# Designing a minibinder for Theileria proteasome assembly chaperone 3

Target sequence: MESIKTSLKNINLSVNNLELTRNSDPFPVLPLVHTDTFFIKDHNDDDVEYTLVVIKFSDSWQIFLTYSDNVAAWLCSSADLSHSDIYTVRVLLGDRTKEHLKMYSRNGIKILYDCLKESNKLNKYSPTDELILLMALDIKDDSSKTFHQIMERLKSTFKMLV

Starting binder sequence: MSLEEKIVEVLKEIFKYQFPQGEVSEEAVRIIAKQYAKVGEIFLEVLKELLAEMPPISPREFQEELAERAQKKKEEREQ

The predicted pose of the binder on its target:
């Protein structure tokens, strides 16, 4: 059975990432899913509860980060693994004029990249691969206070999951 | 059936072809479906279209198509 796209796990079917000698190893349950709930202090010092869900796919990472039963935007960020610190961000769903949401996505992929690098996990990627992070967001306020608390939580989460 | 449960059923089928080498956890599917339900009925509509087409695309490409098609549908309905 081949994947729909050539990937690290599918260089020749039967194989990929990619050696026949790995056929005896148990494959992980896919997708791998992690959930977390936490409080932050908003710009008014009110507690706001966020839900963070992280999903690891074979060729990308997905997160949901919401304070409500709604998703305001779905963003895709990517990094060229041959040139560190070059990130692109696209809004796939939602209002493309909300620039503060792009900052969440750009900093999210930077954190993910840094965590992979610090854990020596980048070697598992081809030099021509892209690191892909999809973020589905609903953020209650656009303050830097909210942003920094969320980035701190995301960093600790990625450190654990990479 | 709730929206979430309808999404679970469609996602189970989609993930069978997306993850042919791995076992797909029903718990994982339910967690993902709960998040997809936050986008709304429009995601269920797009999921059914993608399942019927069975496009030969990767998990990353699938997520992009899901979001992009949902955006198109939203824009069309606003007119």
């Amino acid at each position: 059975m081949e994947s729909i796209k050539t990937s690290l796990k599918n260089i020749n079917l039967s194989v990929n990432n990619l050696e026949l000698t790995r056929n005896s190893d148990p494959f992980p349950v896919l997708p791998l899913v992690h959930t977390d709930t936490f409080f932050i202090k908003d710009h008014n010092d009110d507690d706001v509860e966020y839900t963070l869900v992280v999903i690891k796919f074979s060729d990308s990472w997905q997160i949901f980060l919401t304070y409500s039963d709604n998703v305001a935007a779905w963003l895709c960020s990517s990094a060229d693994l041959s040139h560190s610190d070059i990130y692109t961000v696209r809004v796939l769903l939602g209002d493309r004029t909300k620039e503060h949401l792009k900052m969440y996505s750009r900093n999210g992929i930077k954190i993910l990249y840094d965590c992979l690098k610090e854990s020596n996990k980048l070697n598992k990627y081809s030099p021509t691969d892209e690191l892909i992070l999809l973020m589905a967001l609903d953020i209650k306020d656009d303050s830097s206070k909210t942003f920094h608390q969320i980035m701190e939580r995301l960093k600790s989460t990625f450190k654990m999951l990479v | 059936m709730s929206l979430e449960e309808k999404i679970v059923e469609v996602l189970k089928e989609i993930f069978k072809y997306q993850f042919p080498q791995g076992e797909v956890s029903e718990e994982a599917v339910r967690i993902i479906a709960k998040q997809y339900a936050k986008v709304g009925e429009i995601f269920l509509e797009v999921l059914k279209e993608l399942l019927a087409e069975m496009p030969p695309i990767s998990p990353r490409e699938f997520q992009e198509e899901l979001a992009e098609r949902a955006q198109k549908k939203k824009e069309e309905r606003e007119q």

All structures here are computer models, and every effect on binding is predicted from them rather than measured.

## Trial 1: E23A

Would you expect E23A to help the starting binder, our first reference, engage the target? No, it is predicted to hinder engagement severely.

E23, in a binder loop, only grazes target V29 and L30. With alanine the binder shifts, and A23 brushes target L93 instead. Binder F19, P59 and Q63 lose their packing on target L30, D59 and L134, respectively. The glutamate's faint contacts do not explain so large an effect.

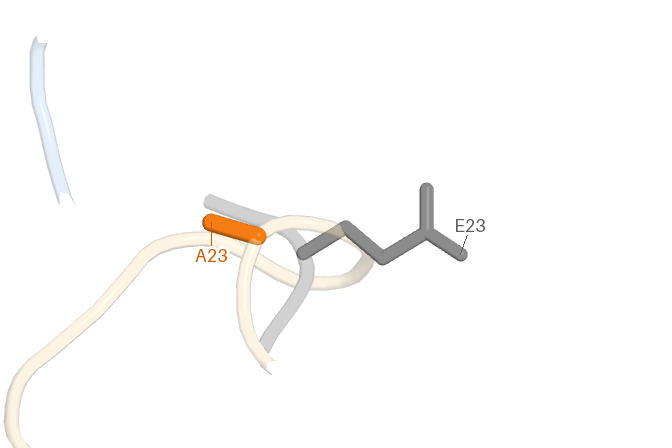
E23A, with the old binder laid onto the new pose and no target residue near enough to draw; close-ups show old side chains in gray, new ones in orange and target residues in blue. Throughout, dashed lines are the polar contacts of just the one model drawn; the description keeps to bonds found in a majority of the models.

## Trial 2: Y17R

Does the Y17R variant bind the modelled target more tightly than the reference does? No, far less tightly, according to the prediction.

Y17, in binder helix 1, has no steady target contact, yet arginine leaves the binder without a reliable placement. The ring may support the binder's own fold, though the contacts cannot tell us.

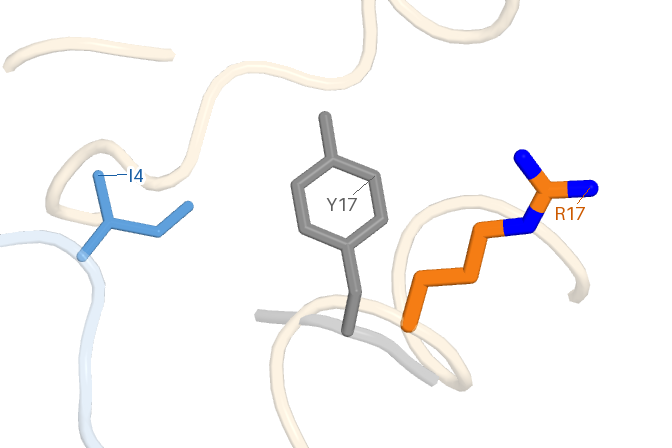
Y17R near target I4, with the variant laid onto the earlier pose.

## Trial 3: P59L

Suppose P59L were present. Would the design become a poorer binder? Yes, it is expected to be much poorer.

P59, in binder helix 4, rests against target F57 and D59. With leucine, no convincing pose emerges. A longer, branched side chain may not fit where the compact proline ring sits.

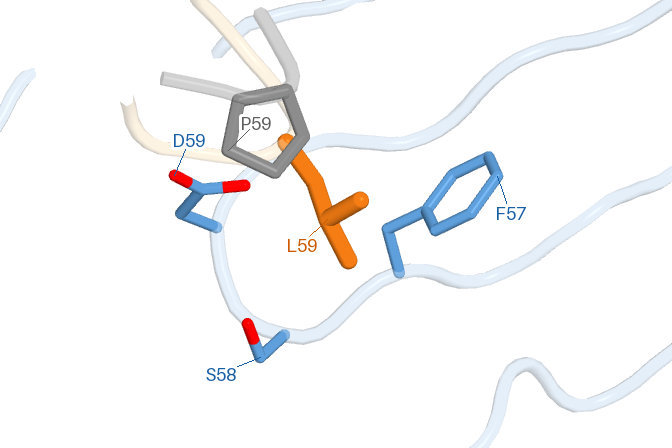
P59L beside target F57, S58 and D59.

## Trial 4: F19Y

Is the F19Y variant a weaker or stronger partner for the target? Stronger, it appears from the model.

F19, in a binder loop, lies against target L30, P31 and F57. Tyrosine keeps L30 and P31 but gives up F57. Its ring still suits this nonpolar patch, although no new contact accounts for the gain. F19Y joins the reference.

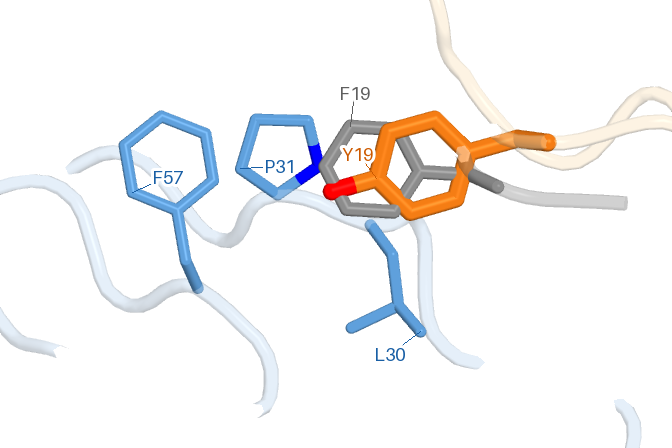
F19Y with target L30, P31 and F57.

## Trial 5: Q35R

What impact does Q35R have on predicted binding strength? It decreases sharply.

In binder helix 2, both glutamine and arginine pack against target V53 and F64. With arginine, however, the pose moves, and binder K38 loses its hydrogen bonds to target T66 and V71 and its packing on N70. A long, charged side chain probably sits badly on these hydrophobic strand residues.

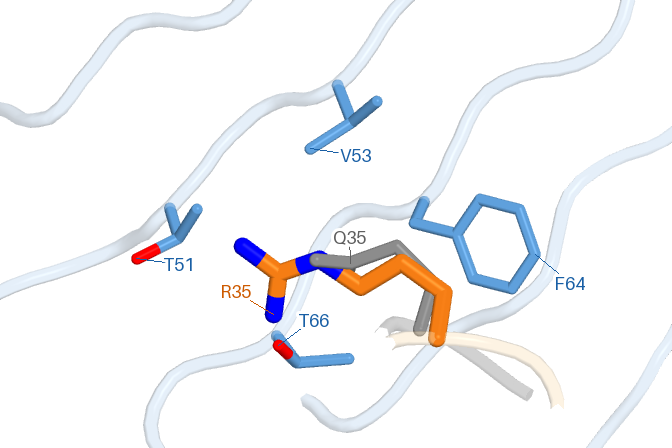
Q35R among target T51, V53, F64 and T66.

## Trial 6: R60K

Would you expect R60K to help the binder engage the target? No, the model suggests it greatly hinders engagement.

R60, in binder helix 4, makes a backbone hydrogen bond to target D59 and packs against S60 and I132, despite the like charge of target R90 nearby. The lysine variant repositions, with K60 packing on target D69 and bonding to it backbone to backbone. Charge alone seems insufficient, so arginine's reach and flat guanidinium group may matter.

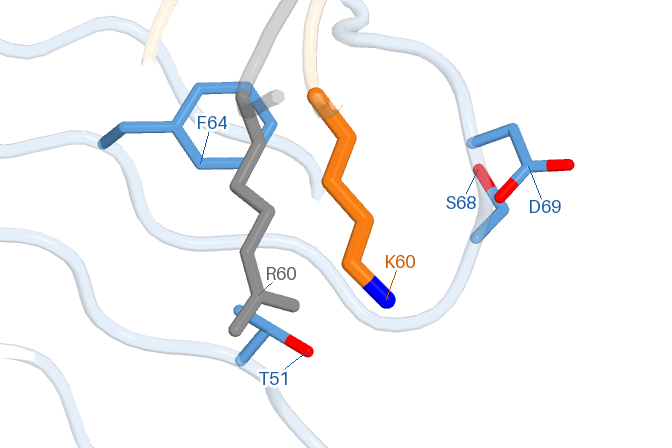
R60K with target T51, F64, S68 and D69, the old binder laid onto the new pose.

## Trial 7: I31Y

Is the I31Y variant predicted to bind more tightly than the reference? No, less tightly.

I31, in binder helix 2, sits on target V33 and V53. Tyrosine keeps V33 but trades V53 for T35. The ring may be too bulky to settle against both valines.

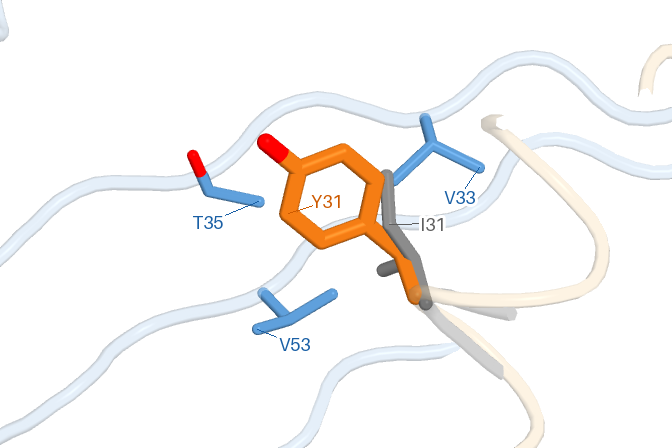
I31Y with target V33, T35 and V53.

## Trial 8: V24D

Suppose the binder carried V24D. Would it become a poorer partner? Yes, a poorer one in the prediction.

V24, in a binder loop, lightly touches target L30. With aspartate the pose changes, and D24 just reaches target L93. A carboxylate plausibly suits the nonpolar surroundings of L30 less well, but such faint contacts are thin evidence.

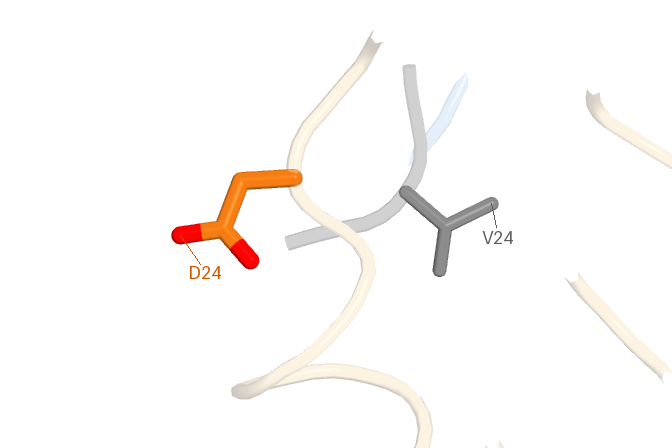
V24D, with the old binder laid onto the new pose and no target residue within drawing range.

## Trial 9: Q71Y

Is the Q71Y variant a weaker or stronger partner? Much weaker, the computation suggests.

Q71, in binder helix 4, leans on target L93 and hydrogen-bonds to the backbone of G94. The tyrosine variant has no dependable pose. A rigid ring probably cannot reproduce the slender amide's approach to that backbone.

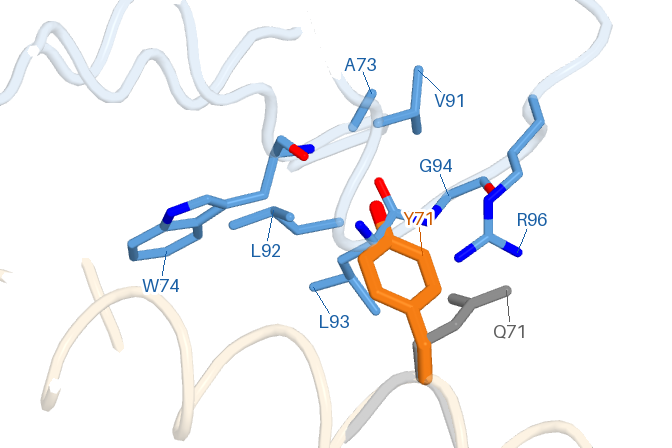
Q71Y laid onto the earlier pose, near target A73, W74, V91, L92, L93, G94 and R96.

## Trial 10: Y36F

How does Y36F affect computed binding strength? It falls steeply.

Y36, in binder helix 2, packs against the target aromatics F64 and W74. Without the hydroxyl the binder shifts, and F36 merely skims target Q62. Binder Y19 also leaves target P31, and binder K38 loses its backbone bond to target V71. The hydroxyl seems important, although it has no identified hydrogen bond to the target that would explain why.

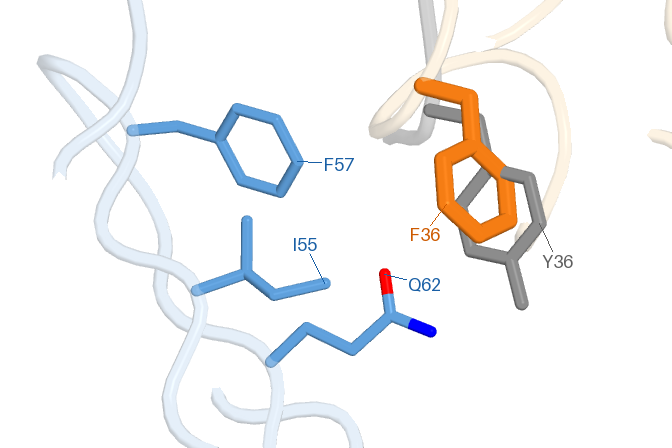
Y36F with target I55, F57 and Q62, the old binder laid onto the new pose.

## Trial 11: K38I

Would you expect K38I to help engagement? No, predicted engagement seems essentially unaffected.

K38, in binder helix 2, hydrogen-bonds to target T66 and the V71 backbone while packing on D69 and N70. Isoleucine retains only the packing, and binder V39 loses contact with target W74. Those bonds and the positive charge therefore look dispensable here. With no gain, the reference keeps lysine.

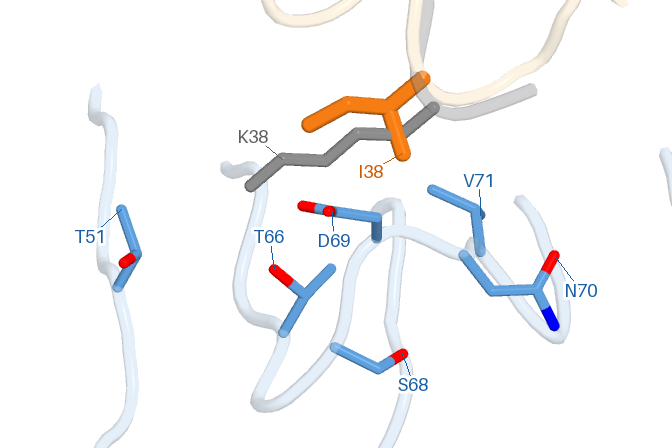
K38I among target T51, T66, S68, D69, N70 and V71.

## Trial 12: Y19L

Does the Y19L variant bind more tightly than the reference in the model? No, it is predicted to bind far less tightly.

Binder Y19 lies on target L30 and P31, whereas leucine yields no trustworthy pose. Since phenylalanine and tyrosine both support this contact, the patch seems to need a flat aromatic ring as well as hydrophobicity.

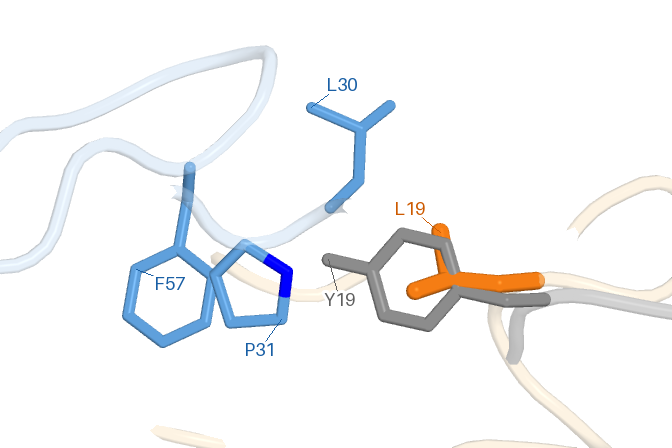
Y19L laid onto the earlier pose, beside target L30, P31 and F57.

## Trial 13: P59G

Suppose P59G were present. Would this be a poorer binder? No, it is expected to be about as good as before.

Proline's packing on target F57 and D59 gives way to glancing contacts with P28, F57, D59 and S60, and binder R60 comes off target S60. Taken with P59L, this suggests that avoiding bulk matters more than the ring itself. The reference retains proline.

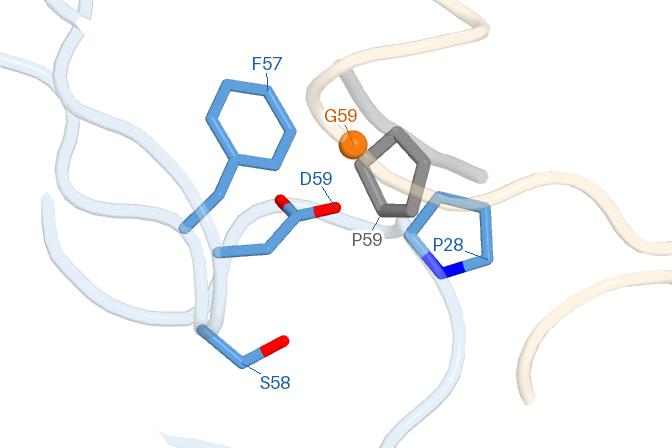
P59G with target P28, F57, S58 and D59.

## Trial 14: P59R

Is the P59R variant a weaker or stronger partner? Far weaker, it appears from the prediction.

Arginine gives up proline's packing and only brushes target S58 and D59, forming no salt bridge with the aspartate. Binder S58 loses its hydrogen bond to target D59, and binder R60 its packing on target S60. Leucine, glycine and arginine together point to a site with little spare room.

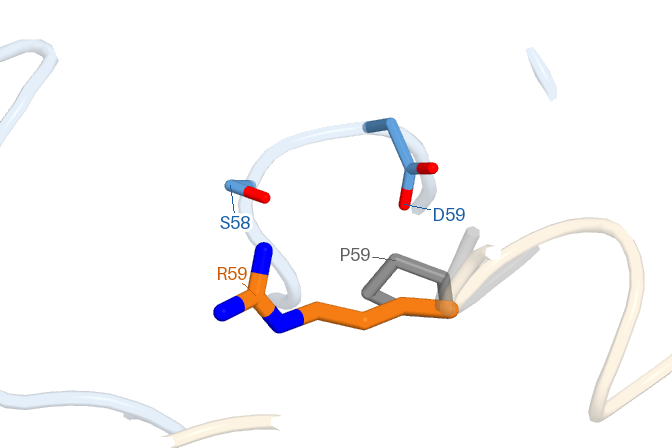
P59R near target S58 and D59, with the old binder laid onto the new pose.

## Trial 15: I31V

What is the impact of I31V on predicted binding strength? It increases.

Valine, one carbon smaller than isoleucine, keeps the packing on target V33 and V53. The unchanged partners do not explain the gain, but the contrast with tyrosine suggests that a compact side chain lets binder helix 2 sit more comfortably on these strands. I31V joins F19Y in the reference.

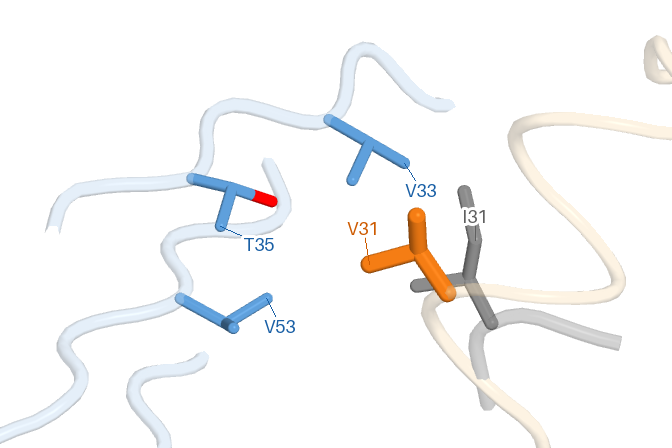
I31V with target V33, T35 and V53.

## Trial 16: V24I

Would you expect V24I to help the binder engage the target? No, modelled engagement stays about the same.

In the current reference, binder V24 packs against target P31, and isoleucine does likewise. Given the aspartate result, nonpolar character seems more important here than exact size. Valine stays.

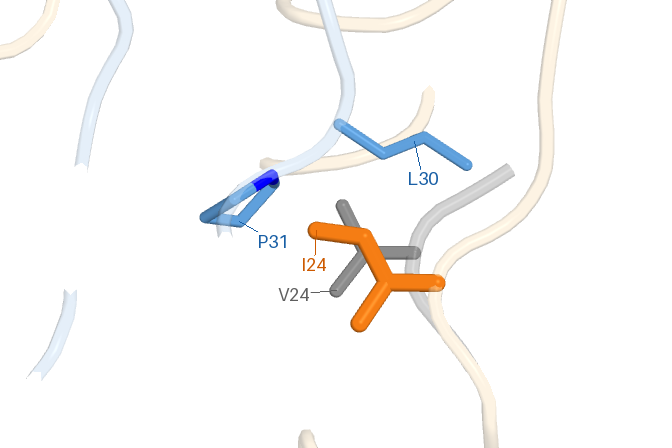
V24I beside target L30 and P31.

## Trial 17: Q18L

Does the Q18L variant bind more tightly than the reference? No, about as tightly, by prediction.

Neither side chain at this position in binder helix 1 steadily touches the target. Binder F15 and I32 gain contact with target P31 while binder V24 loses it. Binder V31 leaves target V53, and binder R60 moves away from the like charge of target R90. These changes may offset one another, and the edit is not kept.

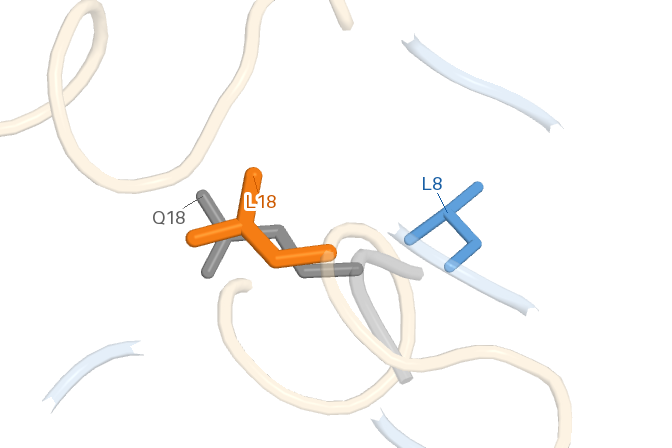
Q18L near target L8, with the old binder laid onto the new pose.

## What the predictions favor

The best design carries F19Y and I31V. Its interface is modelled with confidence, and it is predicted to bind far better than the starting binder.

Final binder sequence: MSLEEKIVEVLKEIFKYQYPQGEVSEEAVRVIAKQYAKVGEIFLEVLKELLAEMPPISPREFQEELAERAQKKKEEREQ

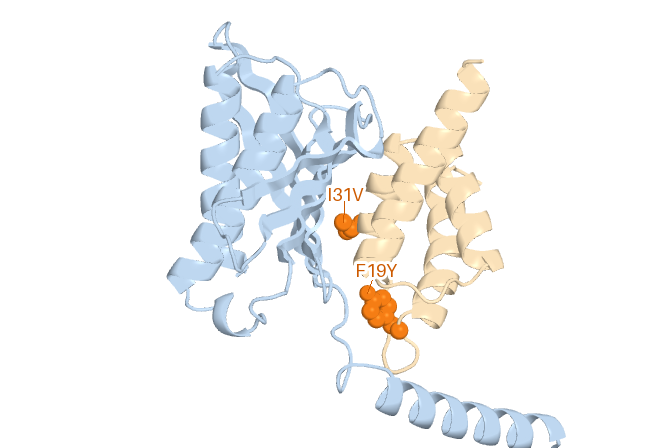
The final complex, with the target in pale blue, the binder in pale orange and side chains that differ from the start as orange spheres.

On the target's V29–L30–P31 loop, the predictions favor an aromatic at binder position 19, preferably tyrosine, and valine or isoleucine at 24. Across the target's hydrophobic strands, they favor compact valine at binder 31 against V33 and V53, glutamine at 35 against V53 and F64, and tyrosine at 36 against F64 and W74. Binder position 38 accepts lysine or isoleucine.

In binder helix 4, they favor proline or glycine at 59, arginine at 60, which pairs with target E130 in the final model, and glutamine at 71 to reach the target G94 backbone. Binder E64 and E68 form salt bridges with target R90, and binder E75 with target R96, although no trial tests these.

The predictions argue against bulk at binder positions 31, 59 and 71, and against added charge at 24 and 35. They also warn against the seemingly mild R60K and Y36F, and against assuming that binder Y17 and E23 are free to change because they have little contact with the target.